# A minibinder against an Hsp90 activator homologue from Brevundimonas

The target is a Brevundimonas protein containing an Activator of Hsp90 ATPase homologue 1/2-like C-terminal domain: MTVEVRVEKRFRHPRERVFDAFLDPTRVGEWLFHTPAGVMERTDYDPRLGGAFAIFERRGEDLARHFGRFVEIERPARIVFDFWVDEAPEAPTRVTVTFEPDGAGCVVVLSHDLAPAWAAYADRSAAGWTMILDSLERTI

The starting design is a 73-residue minibinder: VKLNEPPDPSDLEALKRWYAAGIRHQDELRRRIEASSLSEETKRRLLRQLKRKFYMGGAGGVLEVEAEFEAAQ

A model of the two together, with the target as the first chain:
Amino acid sequence: MTVEVRVEKRFRHPRERVFDAFLDPTRVGEWLFHTPAGVMERTDYDPRLGGAFAIFERRGEDLARHFGRFVEIERPARIVFDFWVDEAPEAPTRVTVTFEPDGAGCVVVLSHDLAPAWAAYADRSAAGWTMILDSLERTI
Amino acid sequence: VKLNEPPDPSDLEALKRWYAAGIRHQDELRRRIEASSLSEETKRRLLRQLKRKFYMGGAGGVLEVEAEFEAAQ
């Protein structure tokens, strides 16, 4: 049984611009799973249907490893990927990102079904995704 | 830097300092847990919690695991 985490952010940019940032392997390491004091060590990122990613950030003595696989890419409206980390080798969880027009900008909604082992961290997970979306806005 | 007082999210330099302090504290706490006389099962649980709290982006989350570690001793 999963716990849904849902975050929402309004962007001043058209959804196509925000969506296309998810498709840019050369910039993704600047915002996706990036933290303020971490150092990105690996950003293998294949943003196409069935493509995989491996995004590793050095955090002191720890290496935070993030893995995923794209399940759906519907430009400019929707991206779905499966997501997992190495210290919780349970079945992948699902992340859904939707992009809706809003005047000259857009509203992005990110929904993540947390695995049972992570359910107690729902509030922190929401804060983490919010920080990632804030970083995305600063990047584009 | 006070780990239990997250800075304004718009102050990027303060955020960097806060996360850096969190990383240093996490590394120190990990070594203390590993060196402790707690059971291996308890050590594995605390170390997993420590990693999970950091994955969720909260530098202050280290303090929650530290409190649990101190209570277990």

Binder helix 1 runs from a target loop bearing Thr35, Pro36 and Ala37 to the target's charged Arg59, Glu61 and Asp62. Helix 2 meets the target's strands around Ala64, its Glu87 loop, and its aromatic Trp118 and Tyr121. The following binder loop and helix 3 face target Arg124.

All structures and binding changes here are computed predictions, not measurements. Each step makes one swap in the parent, the best design so far, and is judged against it.

## Helix 1 at the acidic patch

The first swap, Q26R, replaces a helix 1 glutamine that hydrogen-bonds to target Asp62. In this variant, predicted recognition of the target is better, and it becomes the parent. The arginine forms a salt bridge with Asp62 and a hydrogen bond to the backbone of target Arg59. Binder Arg30 loses its own bridge to Asp62, but the new pairing apparently outweighs that loss.

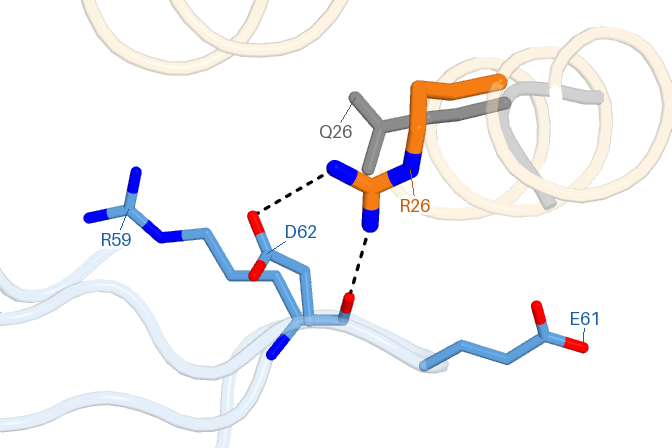
Q26R, with the old side chain in gray, the new one in orange, and target Arg59, Glu61 and Asp62 in blue. Only one of the repeated predictions is pictured each time, with dashes for its possible hydrogen bonds; the text counts only contacts that most of the models share.

## The flanks of the site

E64Y changes a helix 3 glutamate that forms a salt bridge with target Arg124. What follows for predicted binding is impairment, so the parent stays. The tyrosine finds no lasting partner. Elsewhere, binder Arg30 regains target Asp62, and binder Tyr55 shifts a hydrogen bond from the target's Arg65 backbone to its His66. The lost charge pair is the likeliest cost.

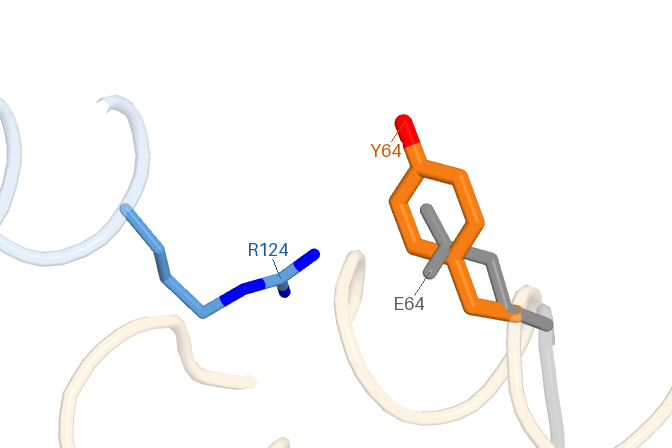
E64Y beside target Arg124.

A20M lengthens a helix 1 alanine that only grazes target Ala37. Against the parent, modelled binding is worse, and the swap is dropped. Methionine does rest against Ala37, so the contacts do not explain the decline.

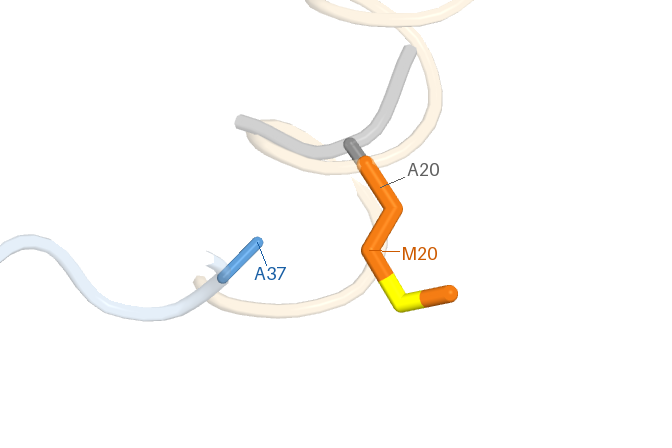
A20M beside target Ala37.

## Around the target's Arg59

F54Q replaces a helix 2 phenylalanine lying against target Arg59. The takeaway is that predicted binding improves, and the swap is carried forward. The glutamine contacts target Ala64, and its backbone hydrogen-bonds to Arg59. Binder Arg30 recovers its bridge to target Asp62 and binder Tyr55 settles on target Glu87, although binder Asp27 now sits near the like-charged Asp62. A flexible polar side chain may suit this charged neighbourhood better than a ring.

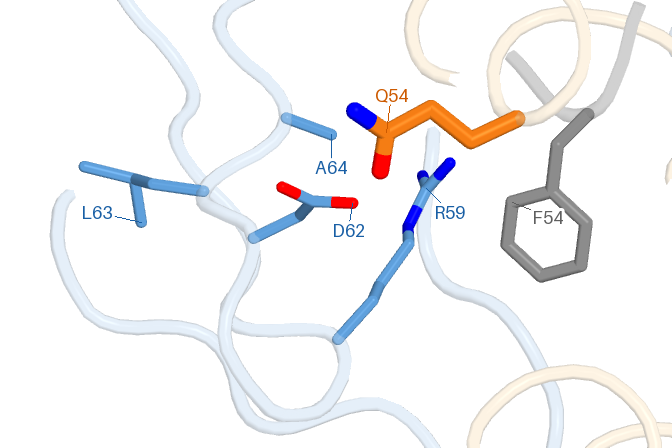
F54Q with target Arg59, Asp62, Leu63 and Ala64.

I23F puts a ring in place of the helix 1 isoleucine that touches target Ala37 and Arg59. The variant shows essentially unchanged predicted binding and is not kept. Phenylalanine retains both contacts and reaches target Gly38, while binder Lys16 meets Ala37. The added surface seems to offer little.

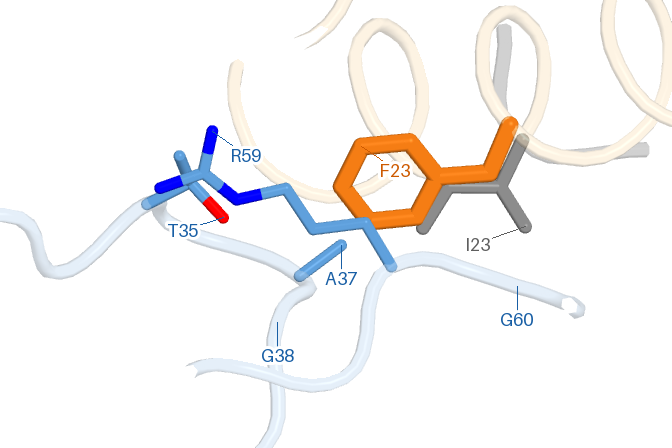
I23F with target Ala37, Gly38 and Arg59.

I23Y replaces the same isoleucine, between target Ala37 and Arg59, with a ring bearing a hydroxyl. Modelled recognition is intact but no better, so isoleucine stays. Tyrosine keeps those contacts and hydrogen-bonds to target Thr35, and binder Arg52 gains a bond to the backbone of target Ala117. New hydrogen bonds may only repay the cost of displacing water.

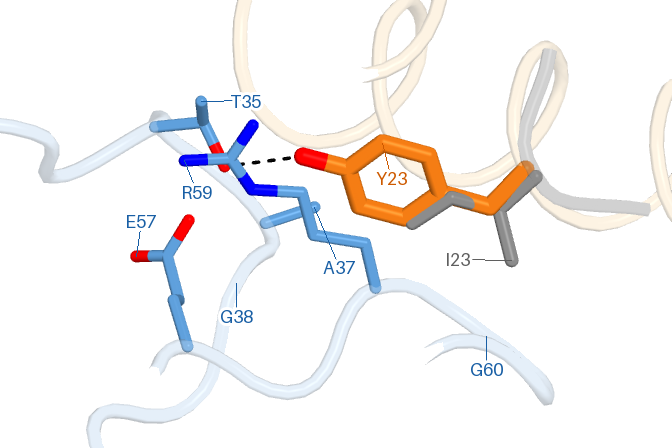
I23Y with target Thr35, Ala37 and Arg59.

R26E reverses the charge of the binder arginine that holds target Asp62 and the Arg59 backbone. The predicted consequence is severe impairment, and arginine is retained. The glutamate loses both interactions and puts a negative charge beside Asp62. Repulsion and lost bonds probably dominate, despite changes elsewhere that include a new bridge from binder Lys51 to Asp62.

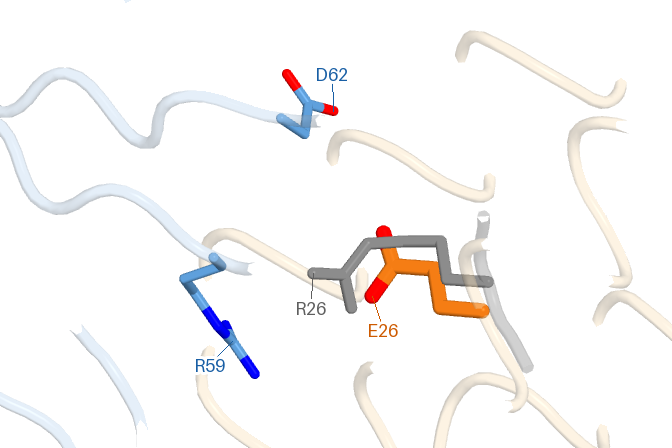
R26E with target Arg59 and Asp62.

## The target's Arg124 helix and Glu87 loop

G61R adds a long, positive side chain to helix 3, where glycine just brushes target Arg124. Compared with the parent, the variant is predicted to bind worse and is set aside. The new arginine lies against Arg124, and repulsion between them likely outweighs the added contact.

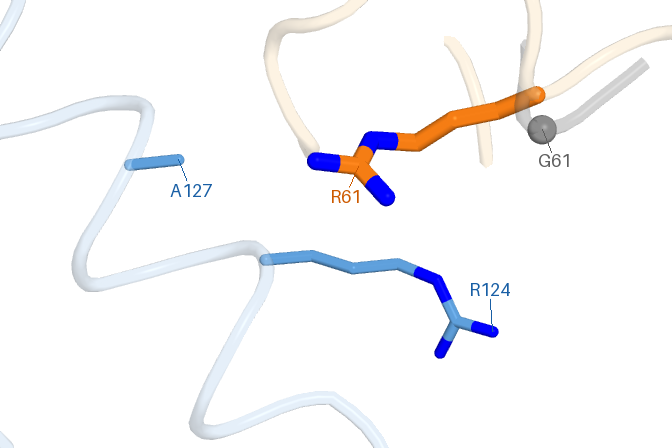
G61R with target Arg124 and Ala127.

K51R preserves the charge of a helix 2 lysine that leans on target Glu87. Here expected binding holds steady, and lysine remains. Arginine keeps the contact and adds a salt bridge to Glu87, while binder Lys16 picks up target Ala37. Lysine may already supply most of the available electrostatic benefit.

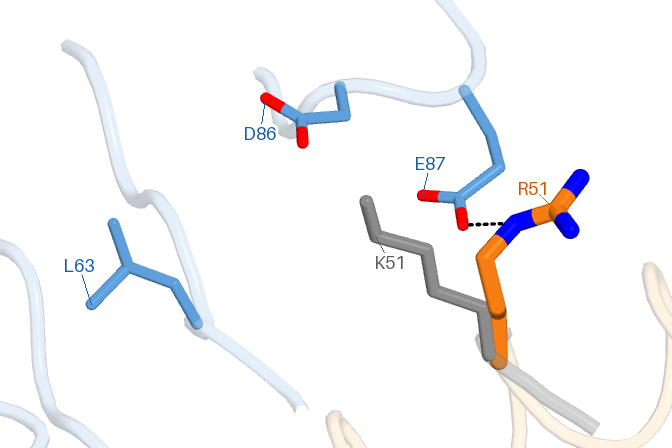
K51R with target Leu63, Asp86 and Glu87.

G57H alters a binder loop glycine whose backbone hydrogen-bonds to that of target Arg124. The variant shows about the same computed binding and is not adopted. Histidine spreads over target Arg124, Ala127, Gly128 and Met131, but the backbone bond is gone. Gain and loss plausibly cancel.

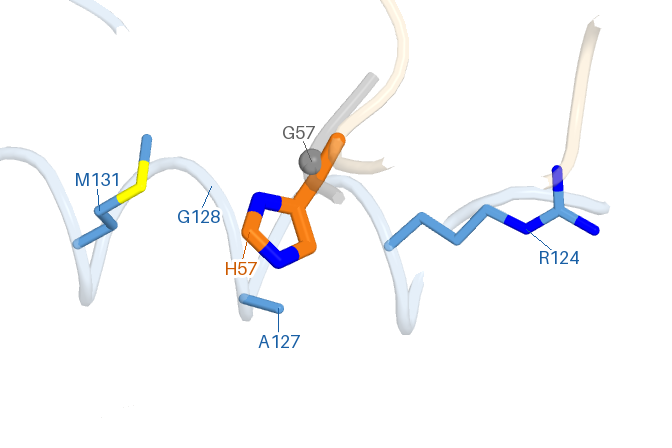
G57H with target Arg124, Ala127, Gly128 and Met131.

K51D puts an acid in place of the binder lysine next to target Glu87. Predicted recognition is far poorer, and the swap is discarded. No reliable bound arrangement emerges, so new contacts cannot be assigned. A reasonable inference is that the target's acidic Asp62 and Glu87 disfavor another negative charge nearby.

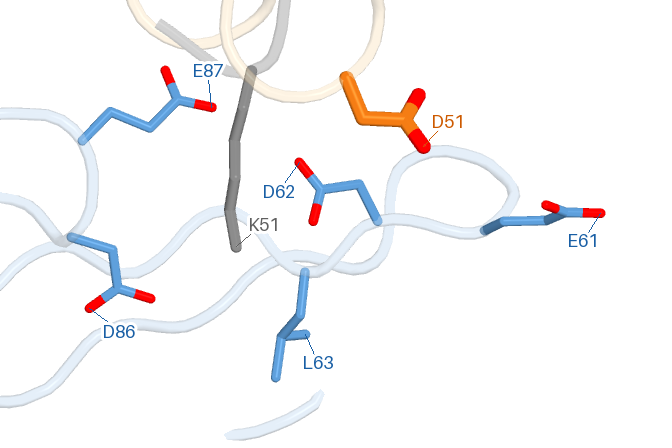
K51D with target Glu61, Asp62, Asp86 and Glu87.

K51Y exchanges that lysine, still against target Glu87, for a neutral aromatic residue. What follows is a large predicted impairment, and the parent stands. The binder's placement is again uncertain. Since arginine is tolerated and both aspartate and tyrosine are costly, positive charge itself seems to matter here, though shape may contribute.

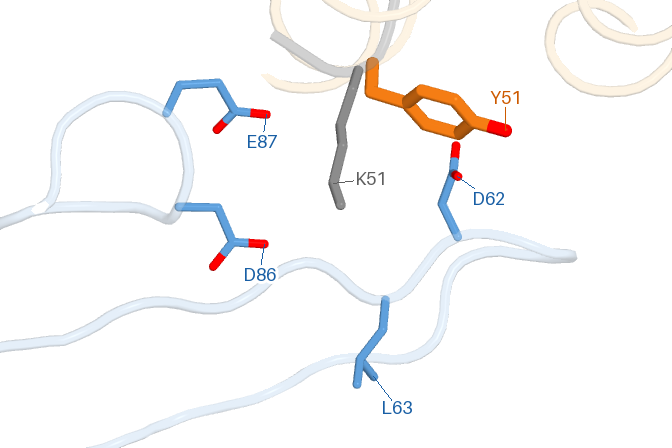
The K51Y variant laid onto the parent's pose, with target Asp62, Leu63, Asp86 and Glu87.

## The rings of target Tyr121 and Pro36

K53L replaces a helix 2 lysine that hydrogen-bonds to target Tyr121 and lies close to target Arg124. Relative to the parent, predicted binding is better, and this variant takes its place. Leucine rests on Tyr121, binder Arg52 bonds to the backbone of target Ala117, and binder Met56 reaches target Ser125. Trading a repelled positive charge for nonpolar contact is probably worth more than the lost hydrogen bond.

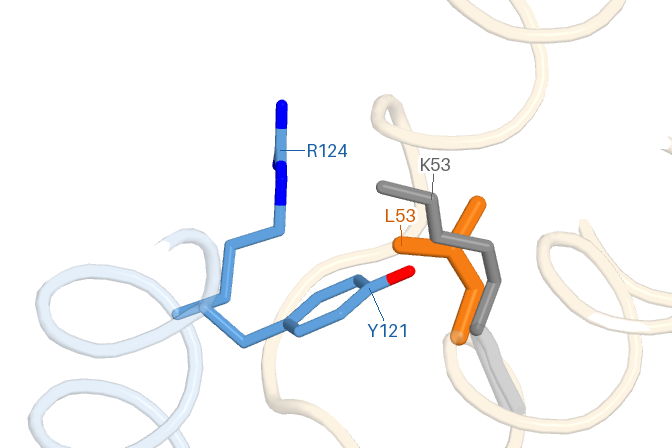
K53L with target Tyr121 and Arg124.

L15V shortens a helix 1 leucine in contact with target Pro36. The upshot is that modelled binding holds steady, and leucine stays. Valine still reaches the proline, which suggests that the smaller nonpolar group suffices.

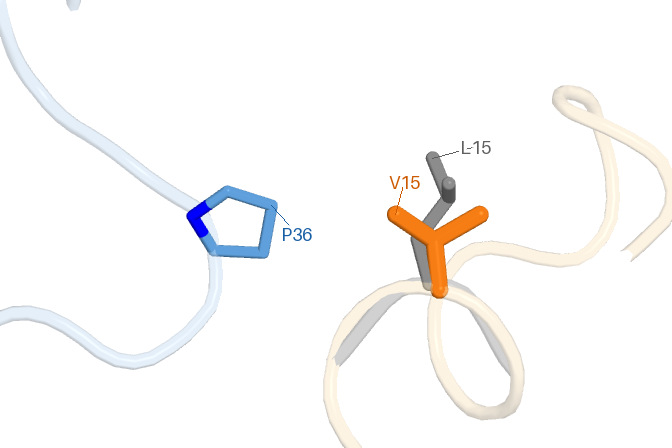
L15V beside target Pro36.

## The target's Glu61 and Asp62

R26K substitutes lysine for the binder arginine that engages target Asp62 and the Arg59 backbone. The variant shows much the same predicted binding, leaving the parent in place. Lysine reproduces both interactions. Taken with glutamine and glutamate, this points to a preference for a long, positive side chain of either kind.

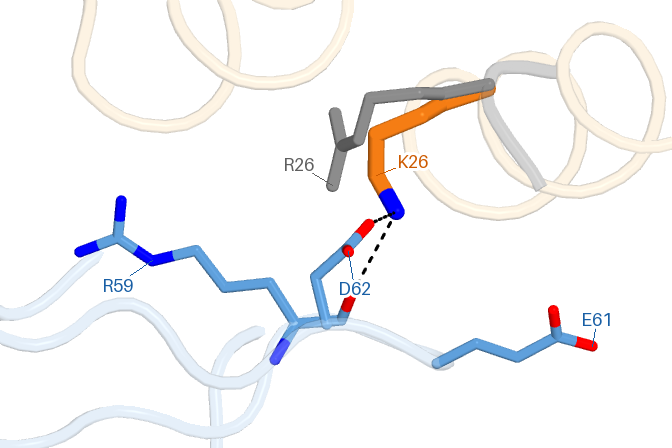
R26K with target Arg59, Glu61 and Asp62.

Q54H replaces the helix 2 glutamine, which now touches target Asp62 and Ala64 and bonds through its backbone to target Arg59. Computed recognition is poorer, so glutamine is kept. Histidine preserves the Arg59 and Ala64 interactions but leaves Asp62. Binder Arg26 also loses its bridge to Asp62, and binder Gly57 its backbone bond to target Arg124. As with phenylalanine, a ring may fit less easily here than a flexible amide.

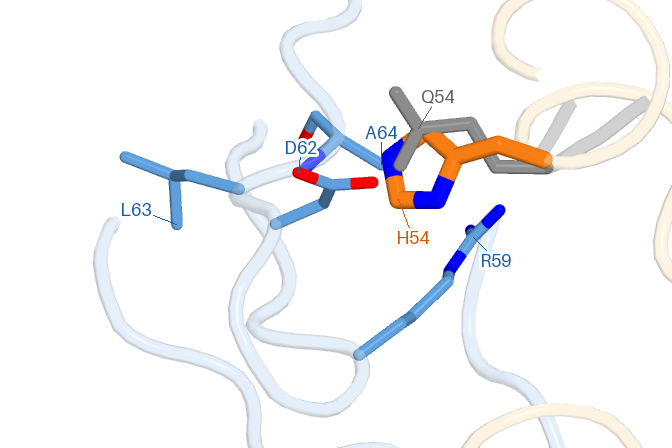
Q54H with target Arg59, Asp62, Leu63 and Ala64.

R31Y changes a helix 1 arginine that forms a salt bridge with target Glu61. No net effect on binding is predicted, and arginine remains. The tyrosine makes no persistent contact. The bridge may be dispensable because binder Arg30 also pairs with Glu61.

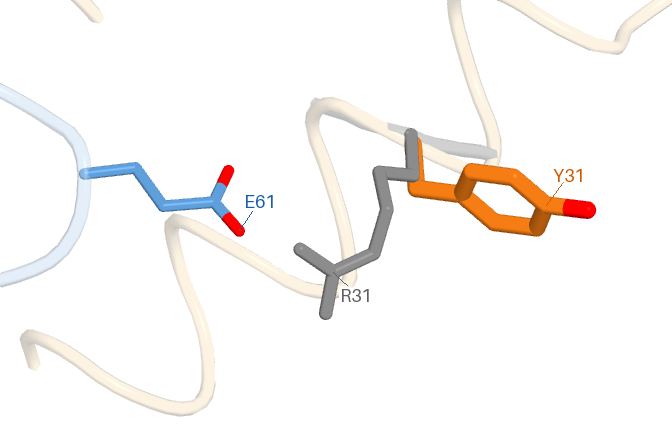
R31Y beside target Glu61.

## The target's Ala37 loop

A20L enlarges the helix 1 alanine that lightly touches target Ala37. Against the parent, expected binding is about equivalent, and the swap is not taken up. Leucine sits on Ala37 as methionine did, so neither bulk alone nor this contact explains why the two fare differently.

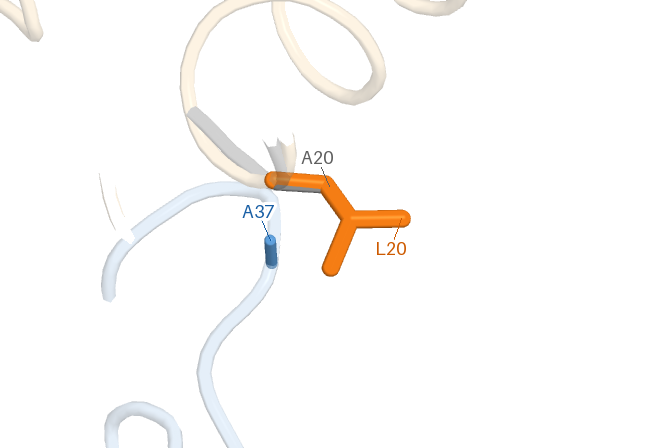
A20L beside target Ala37.

## The whole interface

The best design carries Q26R, F54Q and K53L. It is predicted to bind far better than the starting design, and its interface is modelled with confidence.

Its sequence is: VKLNEPPDPSDLEALKRWYAAGIRHRDELRRRIEASSLSEETKRRLLRQLKRLQYMGGAGGVLEVEAEFEAAQ

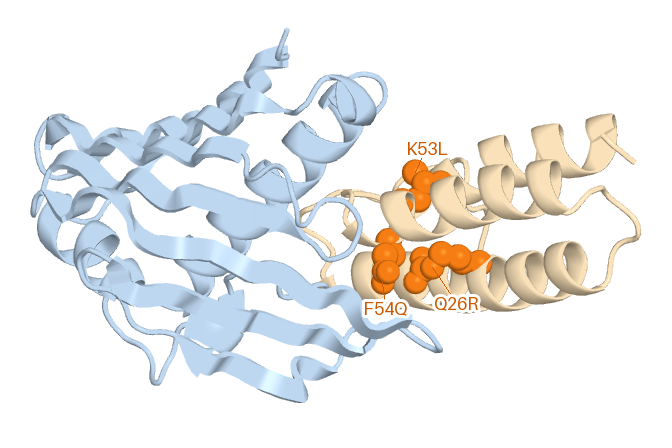
The final complex, with the target in pale blue, the binder in pale orange, and the side chains changed by Q26R, F54Q and K53L as orange spheres.

The predictions favor a binder whose charges match each part of the site. Facing the target's Asp62 and Glu87, binder positions 26 and 51 do best with arginine or lysine. An acid at either, or tyrosine at 51, carries a large predicted penalty. Near target Arg124 the preference reverses: the predictions favor keeping binder Glu64, placing nonpolar leucine at 53 against target Tyr121, and avoiding positive charge at binder positions 53 and 61. At binder position 54 they prefer flexible, polar glutamine to either ring tried.

Binder Tyr19, Arg30, Arg52, Tyr55 and Met56 also form much of the modelled interface, though their preferences are untested. Binder positions 15, 23, 31 and 57 tolerate the swaps tried without gain, and position 20 accepts alanine or leucine better than methionine. Extra contact alone brings little predicted reward on this target, which appears to favor complementary charge and a close local fit.